Designing a minibinder against holo-[acyl-carrier-protein] synthase

The site on bacterial holo-[acyl-carrier-protein] synthase poses a problem of mixed chemistry. It is built largely from strands, where greasy side chains lie beside serines and backbone groups that need hydrogen-bond partners, with charged residues around the rim. A helical minibinder, here 76 residues long, has to cover the first kind without stranding the others. All structures and effects described here come from computation, not experiment.

Target sequence: MIYGIGIDLVRISRIDAAIDRHGDRFAQRILSDHELTQYAANRRRAQFVAKHFAAKEALLKALGTGLRMGIQWRHMEVRNNTLGKPYLVCGGRVQELFDEHSITASFLSLSDEDEYAAAFVTLVCGRS

Starting binder: NLEEEQKKEAKKEIGETLKKILMVMAGGNEEYADEIEKIARRLHNGQMGQIDDLEALKQILKMARDTLGELEEAAQ

Predicted complex (target, then binder):
Amino acid sequence: MIYGIGIDLVRISRIDAAIDRHGDRFAQRILSDHELTQYAANRRRAQFVAKHFAAKEALLKALGTGLRMGIQWRHMEVRNNTLGKPYLVCGGRVQELFDEHSITASFLSLSDEDEYAAAFVTLVCGRS
Amino acid sequence: NLEEEQKKEAKKEIGETLKKILMVMAGGNEEYADEIEKIARRLHNGQMGQIDDLEALKQILKMARDTLGELEEAAQ
Repeated sequence: MIYGIGIDLVRISRIDAAIDRHGDRFAQRILSDHELTQYAANRRRAQFVAKHFAAKEALLKALGTGLRMGIQWRHMEVRNNTLGKPYLVCGGRVQELFDEHSITASFLSLSDEDEYAAAFVTLVCGRS
Repeated sequence: NLEEEQKKEAKKEIGETLKKILMVMAGGNEEYADEIEKIARRLHNGQMGQIDDLEALKQILKMARDTLGELEEAAQ
């Protein structure tokens, strides 16, 4: 039923400082090609990266793996539906782990009020 | 001190709110209550223990309460 839950927080000013010092290198490391297209067009880049990073960290915590077992950042992608609600799209090794553990759904909640991007991820498992 | 007590209280409230979220997701099925309690305890002892900023904890609590409200409305 419930496989795991993860939480994460990212101070937005930390990301802003990283972009100031290093340009887009952090974003290029953690965002998928699809996410990078959105990042390049976004007026609030630090906030965008902080939200996506927090979501992916929360997913890794819910899995209990961290960036181990062949997981790469590009295996995780944050998208928004037509109502603007964020959700996770997973592939590669993350999807393989989902299949191995019978994880059938992921749920993502995001907040980026003021100083922090915060994320909750819930993973649901089950066989019918 | 007072701030440390506030952090402890915020962490407790986050844990209780997350248990409610998980219970709503389980459809109120008491069969999962023990599993939900174990999940909440692991979060408290692990991930939550790494958070040492009161304003960060307040933001998490607000997000958890907003999430719970959305789930309760959807379950209506």

Each design adds mutations to the template, meaning the best binder so far, and is compared with it. Mutated residues always belong to the binder.

The first design puts valine in place of Gln59 and alanine in place of Met63, and is a predicted regression from the template. On helix 3, Gln59 lies against the target's Glu113 and Tyr116 and hydrogen-bonds to the latter's backbone, while Met63 spreads over target Ser109 to Ser111 and Ala118 to Phe120. The shorter pair yields no reliable model of the complex, and neither mutation can be blamed alone.

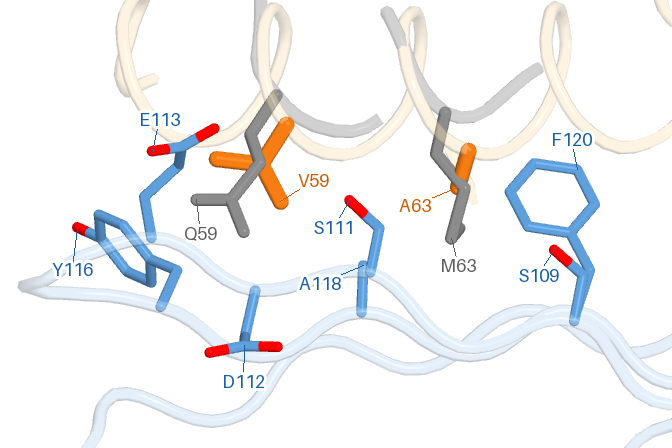
Valine in place of Gln59 and alanine in place of Met63 near target Ser109, Glu113, Tyr116 and Phe120, with old side chains gray, new ones orange and target residues blue. Here and below, any dashes link polar atoms that lie close in one sampled model; only those that persist from model to model count as bonds in the text.

The predicted effect of methionine in place of Leu22, together with arginine in place of Ala64, is negative. Leu22 on helix 1 rests on the target's Ile2, whereas Ala64 on helix 3 has no lasting contact. The variant cannot be placed with confidence; a floppier side chain at 22 or a bulky charge at 64 could be responsible.

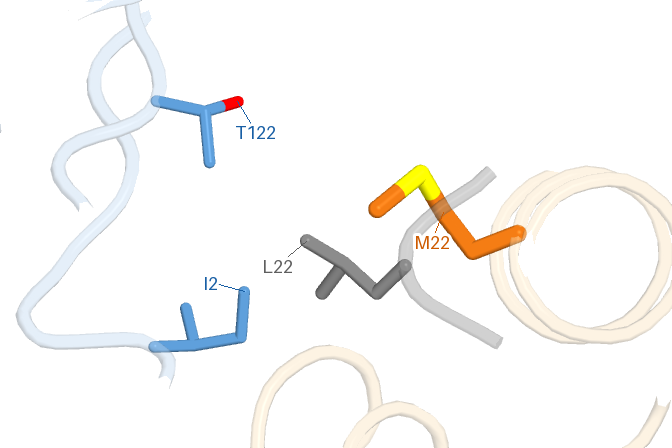
Methionine in place of Leu22, overlaid on the template's pose, with target Ile2 and Thr122.

Consider asparagine in place of Tyr32 and proline in place of Asp53, which are expected to worsen binding. Tyr32 on helix 2 covers target Met1. Asp53, in the loop before helix 3, forms a salt bridge with target Arg11 and a hydrogen bond to Tyr116. Proline can make neither bond, and asparagine offers little greasy surface, but no clear pose emerges to separate these costs.

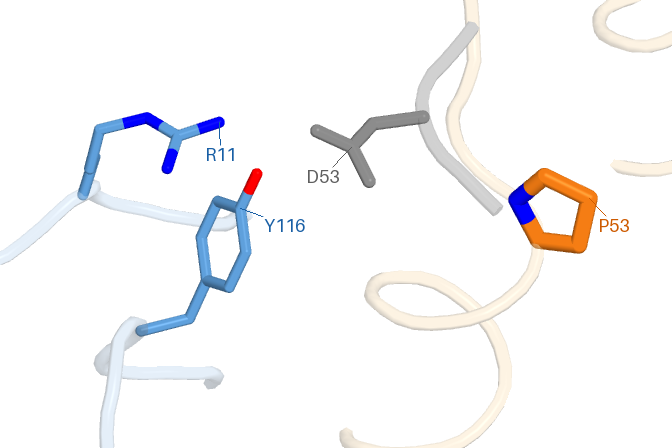
Proline in place of Asp53, overlaid on the template's pose, with target Arg11 and Tyr116.

With aspartate in place of Tyr32, valine in place of Ile39, proline in place of Asp53 and leucine in place of Glu70, the binder is predicted to underperform the template. Besides altering the contacts just described, this shortens a helix 2 side chain resting on target Ile2 and Ile5 and removes helix 3's charged partner for target Lys85. The placement is uncertain, and the mutations share the result.

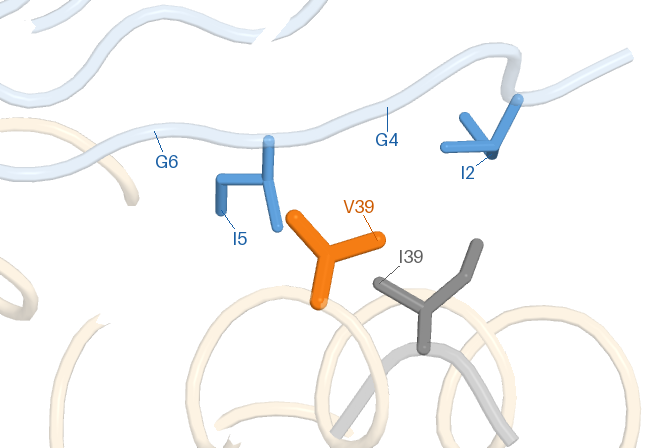
Valine in place of Ile39, overlaid on the template's pose, with target Ile2, Ile5 and Gly6.

Carrying leucine in place of Lys62, the binder falls behind the template in predicted binding. Lys62 on helix 3 pairs with the target's Glu113. The variant has no dependable pose, plausibly because leucine offers that carboxylate neither a charge nor a hydrogen bond.

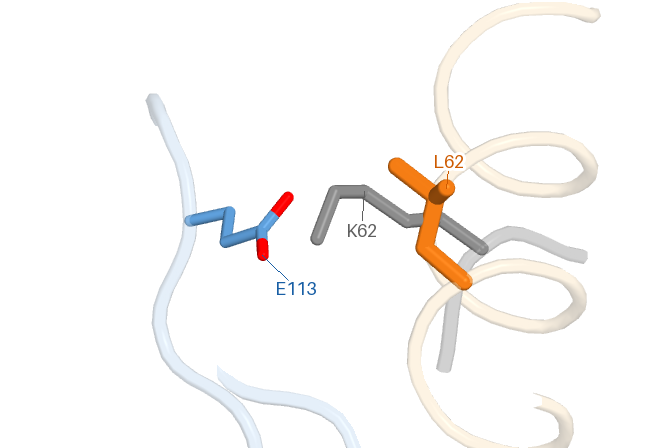
Leucine in place of Lys62, with target Glu113.

The expected effect on affinity of phenylalanine in place of Asp53 is detrimental. The ring cannot reproduce aspartate's bonds to target Arg11 and Tyr116, and the binder finds no settled position. Since this mutation comes alone, it suggests that the loop needs a small polar group here.

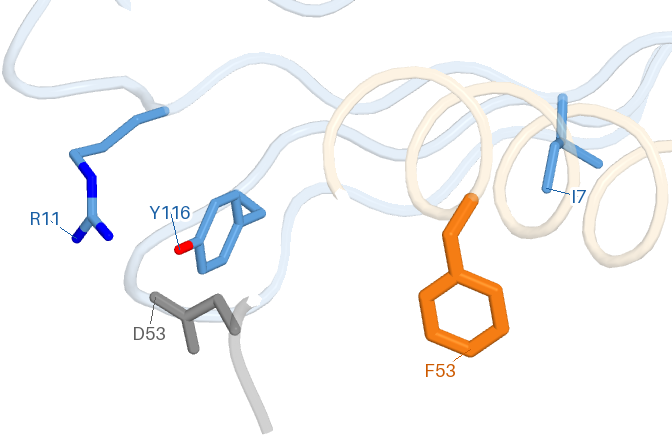
Phenylalanine in place of Asp53, overlaid on the template's pose, with target Ile7, Arg11 and Tyr116.

Tyrosine in place of Leu43 with arginine in place of Gln59 gives a predicted step back from the template. Leu43 on helix 2 sits against target Ile7, where a ring may be hard to fit. Arginine might seem a match for the target's Glu113, but no trustworthy complex shows such a pairing, and the two effects stay entangled.

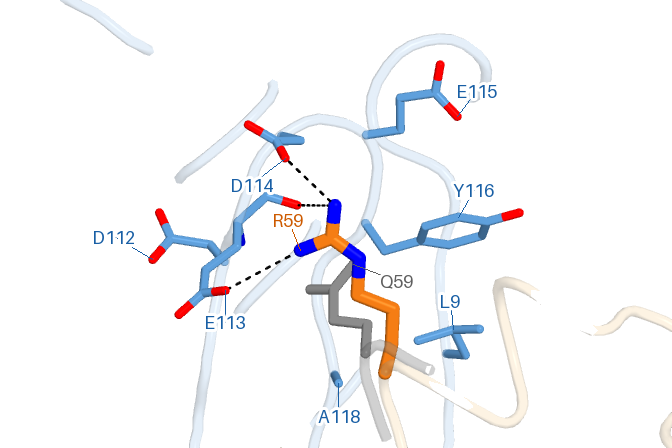
Arginine in place of Gln59, with target Leu9, Glu113 and Tyr116 among the residues drawn.

The effect of proline in place of both Ile39 and Ala56 is computed to be negative. Ile39 contacts target Ile2 and Ile5, and Ala56 on helix 3 tucks against target Leu9 and Tyr116. Proline lacks the amide hydrogen that a helix uses, so the absence of a convincing pose may reflect damage to the binder's own fold.

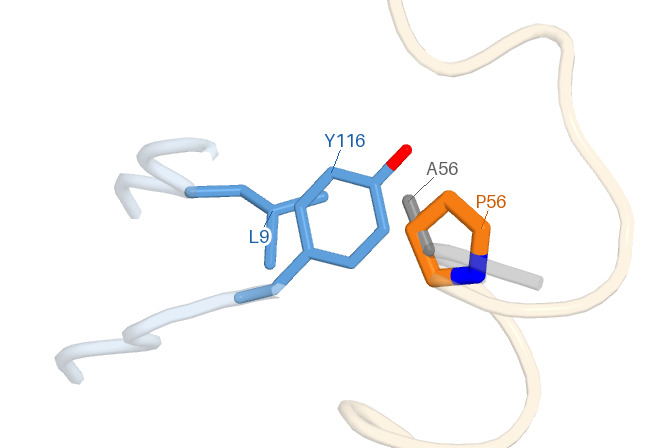
Proline in place of Ala56, with target Leu9 and Tyr116.

Consider glutamine in place of Glu55, which is predicted to leave binding about the same. Glu55 on helix 3 has no steady partner, and glutamine only grazes the target's Asp114 and Glu115. Removing a charge at this distance apparently matters little, and the template stays.

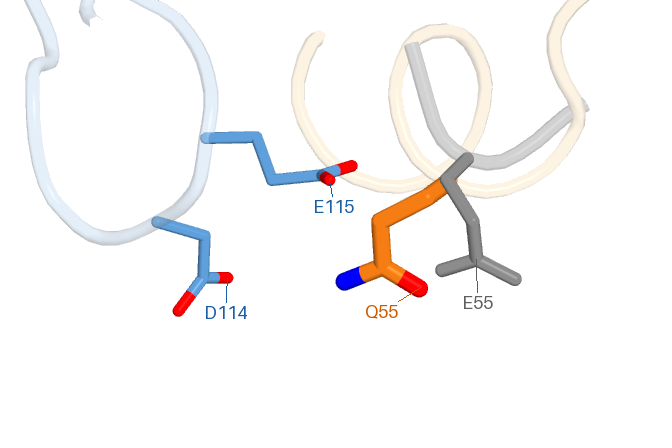
Glutamine in place of Glu55, with target Asp114 and Glu115.

With tyrosine in place of Leu22 and phenylalanine in place of Glu55, the binder appears in the model to bind less well than the template. One ring replaces the leucine on target Ile2, and the other replaces a charge with no regular contact. Without a credible pose, the loss cannot be assigned to either.

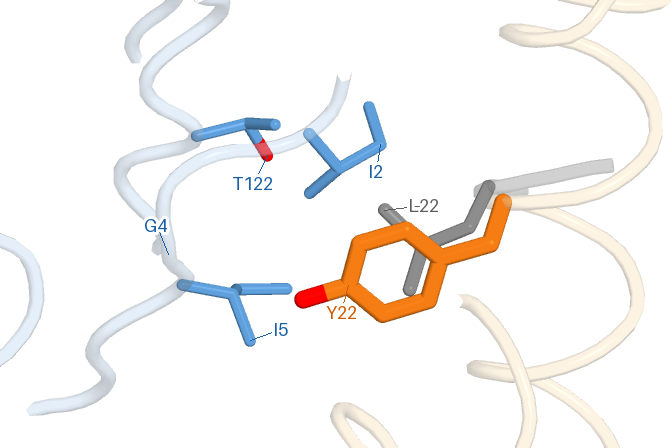
Tyrosine in place of Leu22, overlaid on the template's pose, with target Ile2, Ile5 and Thr122.

A binder carrying tyrosine in place of Gln59 roughly matches the template in predicted binding. Tyrosine keeps glutamine's contacts, reaches target Leu9 and Ala118, and adds a hydrogen bond to the backbone of Glu113. Binder Leu22 gains target Ile5, but binder Ile51 leaves Leu9 and Met63 leaves target Leu110. Gains and losses seem to cancel, and the mutation is not kept.

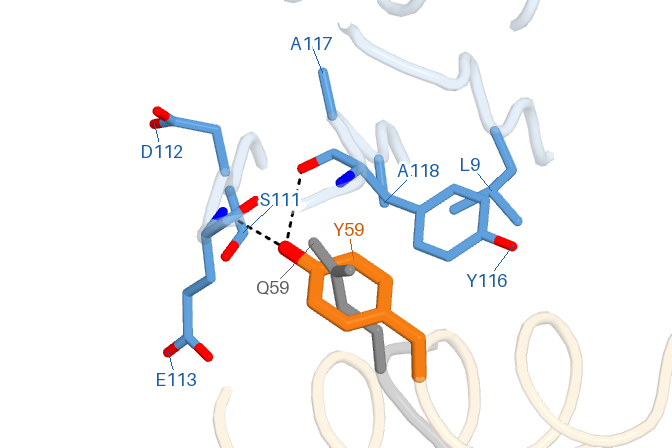
Tyrosine in place of Gln59, with target Leu9, Glu113, Tyr116 and Ala118.

For leucine in place of Glu55, the expected effect on affinity is harmful. No firm pose results, although glutamate has no steady contact to lose, so the contacts do not explain it. Given that glutamine is tolerated, this position may prefer a polar side chain.

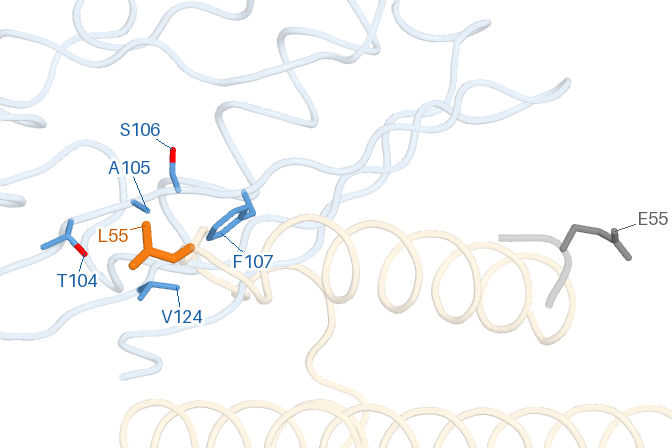
Leucine in place of Glu55, overlaid on the template's pose, with target Thr104 to Phe107 and Val124.

Arginine in place of Gln47 with phenylalanine in place of Met63 is a computed regression. Gln47 on helix 2 hydrogen-bonds to the backbone of target Ile5 and Ile7, beside Gly6 and Lys61. Arginine lacks the amide's accepting oxygen and would bring positive charge near that lysine, while a rigid ring at 63 may crowd the strands. Either could explain why the docking is uncertain.

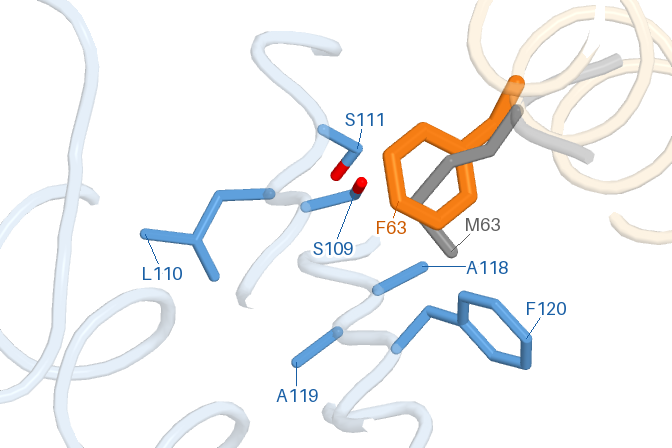
Phenylalanine in place of Met63, with target Ser109 to Ser111 and Ala118 to Phe120.

The predicted effect of glycine in place of Met25 is strongly positive. Methionine on helix 1 leans on target Phe107 and Thr122; glycine instead makes a backbone-to-backbone hydrogen bond with target Met1. Binder Leu18 gains target Ile5 and Ile21 gains Ile2, while binder Ile39 loses both and Leu43 leaves target Ile7. Binder Glu55 also comes near the like-charged target Asp114. Removing the side chain seems to let helix 1 settle closer to the target's first strand. This design becomes the template.

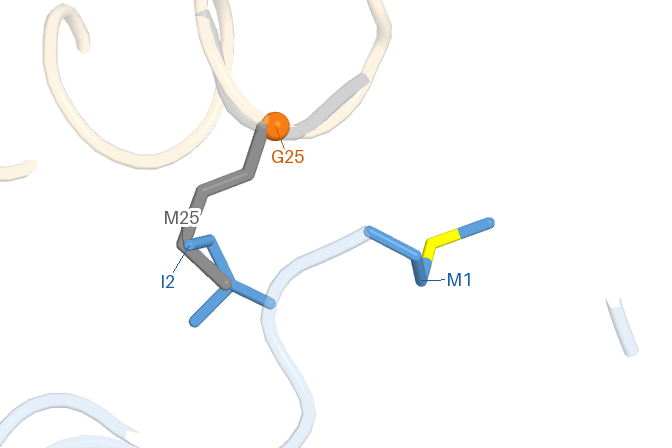
Glycine in place of Met25, with the old binder overlaid on the new pose beside target Met1 and Ile2.

Consider isoleucine in place of Leu43 and threonine in place of Glu55, which are expected to improve binding. Leucine now rests on target Ile5, and isoleucine does the same. Threonine lies against target Asp114 without glutamate's like charge, and binder Met63 picks up target Ser111. Relief of repulsion is a plausible contributor, though neither mutation is isolated. Both are carried forward.

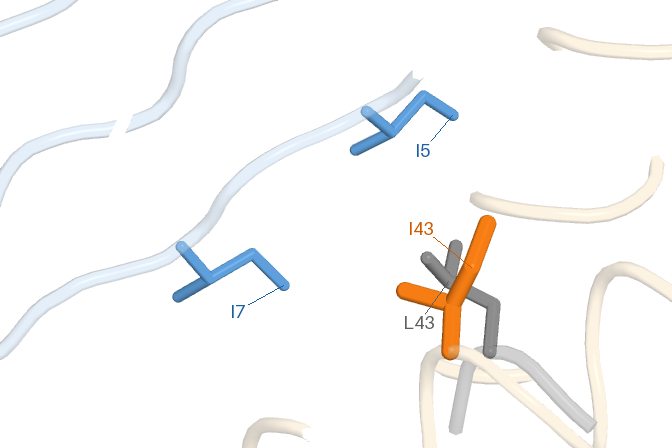
Isoleucine in place of Leu43, with target Ile5 and Ile7.

With tyrosine in place of Leu22, alanine in place of Met63, serine in place of Thr67 and aspartate in place of Glu70, the binder is predicted to outbind the template. Tyrosine keeps leucine's hold on target Ile2 and Ile5. Alanine gives up most of methionine's broad contact, but the binder backbone at both 63 and 67 now hydrogen-bonds to target Ser109. Serine still touches target Phe120, and aspartate retains the Lys85 salt bridge and the Phe107 contact.

Elsewhere, binder Ile21 gains target Ile5 as Ile43 loses it, Asp53 bonds to target Tyr116, Gln47 leaves target Gly6, and Gln59 shifts its bond with target Ser111 to the backbone. Smaller side chains may let helix 3 lie closer, though the credit belongs to the set, which becomes the template. Tyr22 and Ala63 each appeared in a losing design earlier, so context evidently matters.

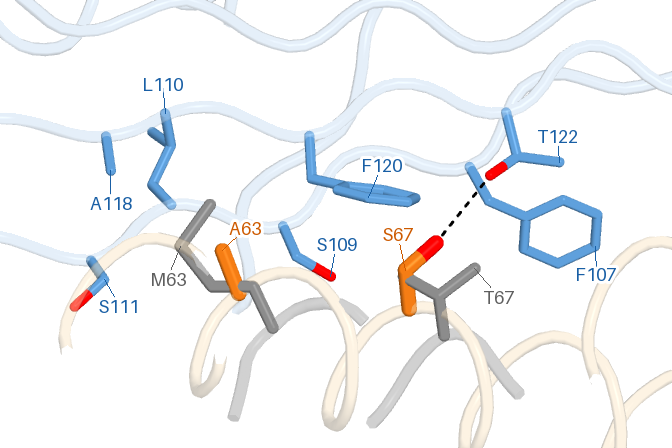
Alanine in place of Met63 and serine in place of Thr67, with target Phe107, Ser109, Ser111 and Phe120.

Carrying leucine in place of Ile43, the binder falls far short of the template in predicted binding. Isoleucine only brushes target Ile5 and Ile7, whereas the restored leucine packs against Ile5. The contacts do not account for so large a loss; the different branching may affect how the binder's own helices fit together.

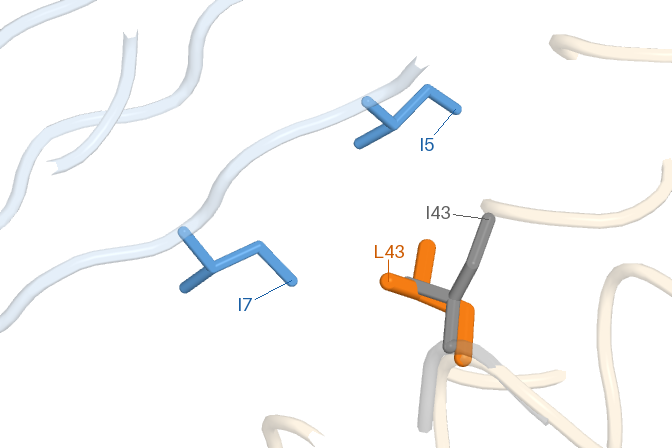
Leucine in place of Ile43, with target Ile5 and Ile7.

The expected effect on affinity of threonine in place of Ile21, phenylalanine in place of Tyr22, leucine in place of Ile60 and glutamate in place of Asp66 is detrimental. On helix 1, threonine keeps target Ile5 but loses isoleucine's contacts with Ile2 and Phe120, while phenylalanine touches what tyrosine did. On helix 3, position 60 stays on target Ile7 and position 66 remains marginal near target Ser109. Binder Met48 also leaves Ile7. Thinner hydrophobic cover is a likely cause, though no single mutation is isolated.

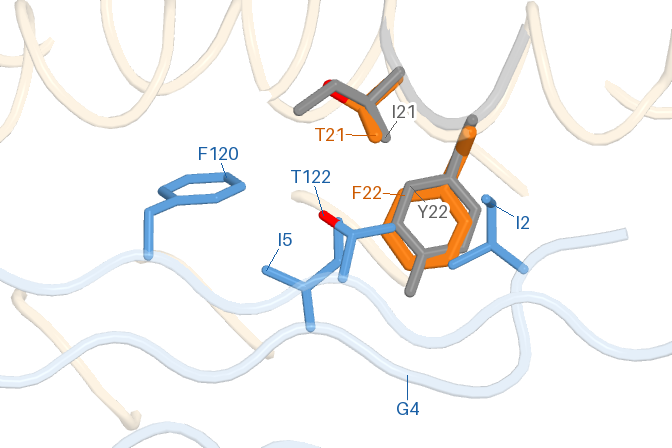
Threonine in place of Ile21 and phenylalanine in place of Tyr22, with target Ile2, Ile5 and Phe120.

Isoleucine in place of Leu18 brings no appreciable predicted change from the template. Leucine on helix 1 touches target Ile5 and Phe120; isoleucine keeps only Phe120, but binder Ile43 takes up contact with Ile5. The exchange seems even, and Leu18 stays.

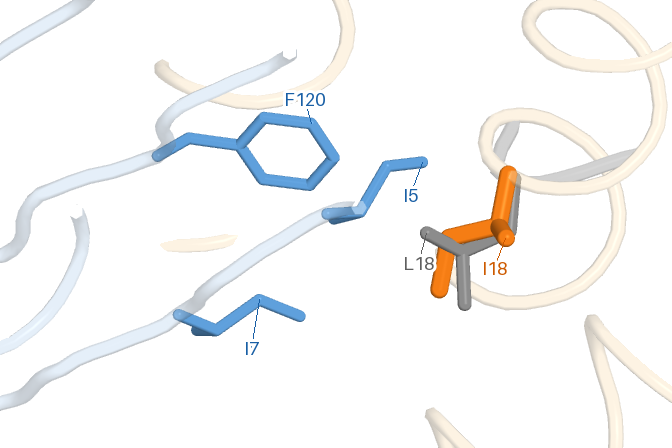
Isoleucine in place of Leu18, with target Ile5, Ile7 and Phe120.

The best design overall carries Tyr22, Gly25, Ile43, Thr55, Ala63, Ser67 and Asp70. It has a confidently modelled interface and is predicted to bind far better than the starting binder.

Final sequence: NLEEEQKKEAKKEIGETLKKIYMVGAGGNEEYADEIEKIARRIHNGQMGQIDDLTALKQILKAARDSLGDLEEAAQ

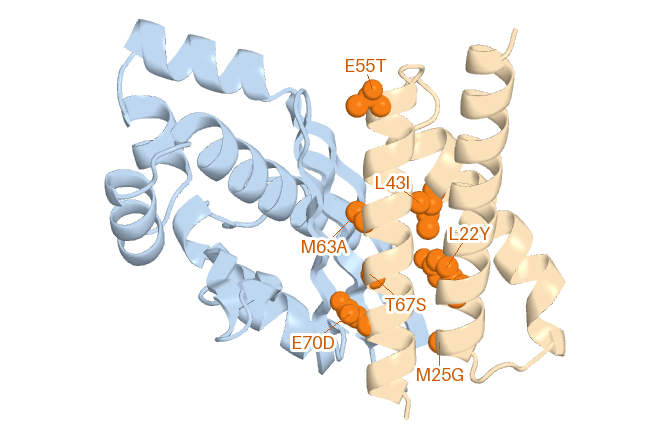
The whole final complex, with the target pale blue, the binder pale orange and side chains that differ from the start as orange spheres.

The predictions favor hydrophobic cover for the target's Ile2, Ile5 and Phe120, supplied by binder Leu18, Ile21 and Tyr22, with Met48 and Ile60 on target Ile7, Ala56 on Leu9 and Tyr116, and Leu71 and Ala74 on Phe107. They also favor small residues where the binder's backbone can bond to the target: above all glycine at 25 beside Met1 and, as part of a combination, alanine at 63 and serine at 67 over Ser109. Position 43 strongly prefers isoleucine to leucine in the final setting.

Among polar contacts, the best model keeps binder Gln47 and Gln59 bonded to target backbone, Asp53 bonded to Tyr116, and an acid at 70 paired with Lys85. Position 55, near the target's acidic loop, seems suited to a neutral polar residue. The predictions argue against greasy replacements at 53, 55 and 62, at least in the starting binder, and more tentatively against helix prolines or a smaller, polar residue at 21. Extra contacts alone do not reliably improve predicted binding to this target.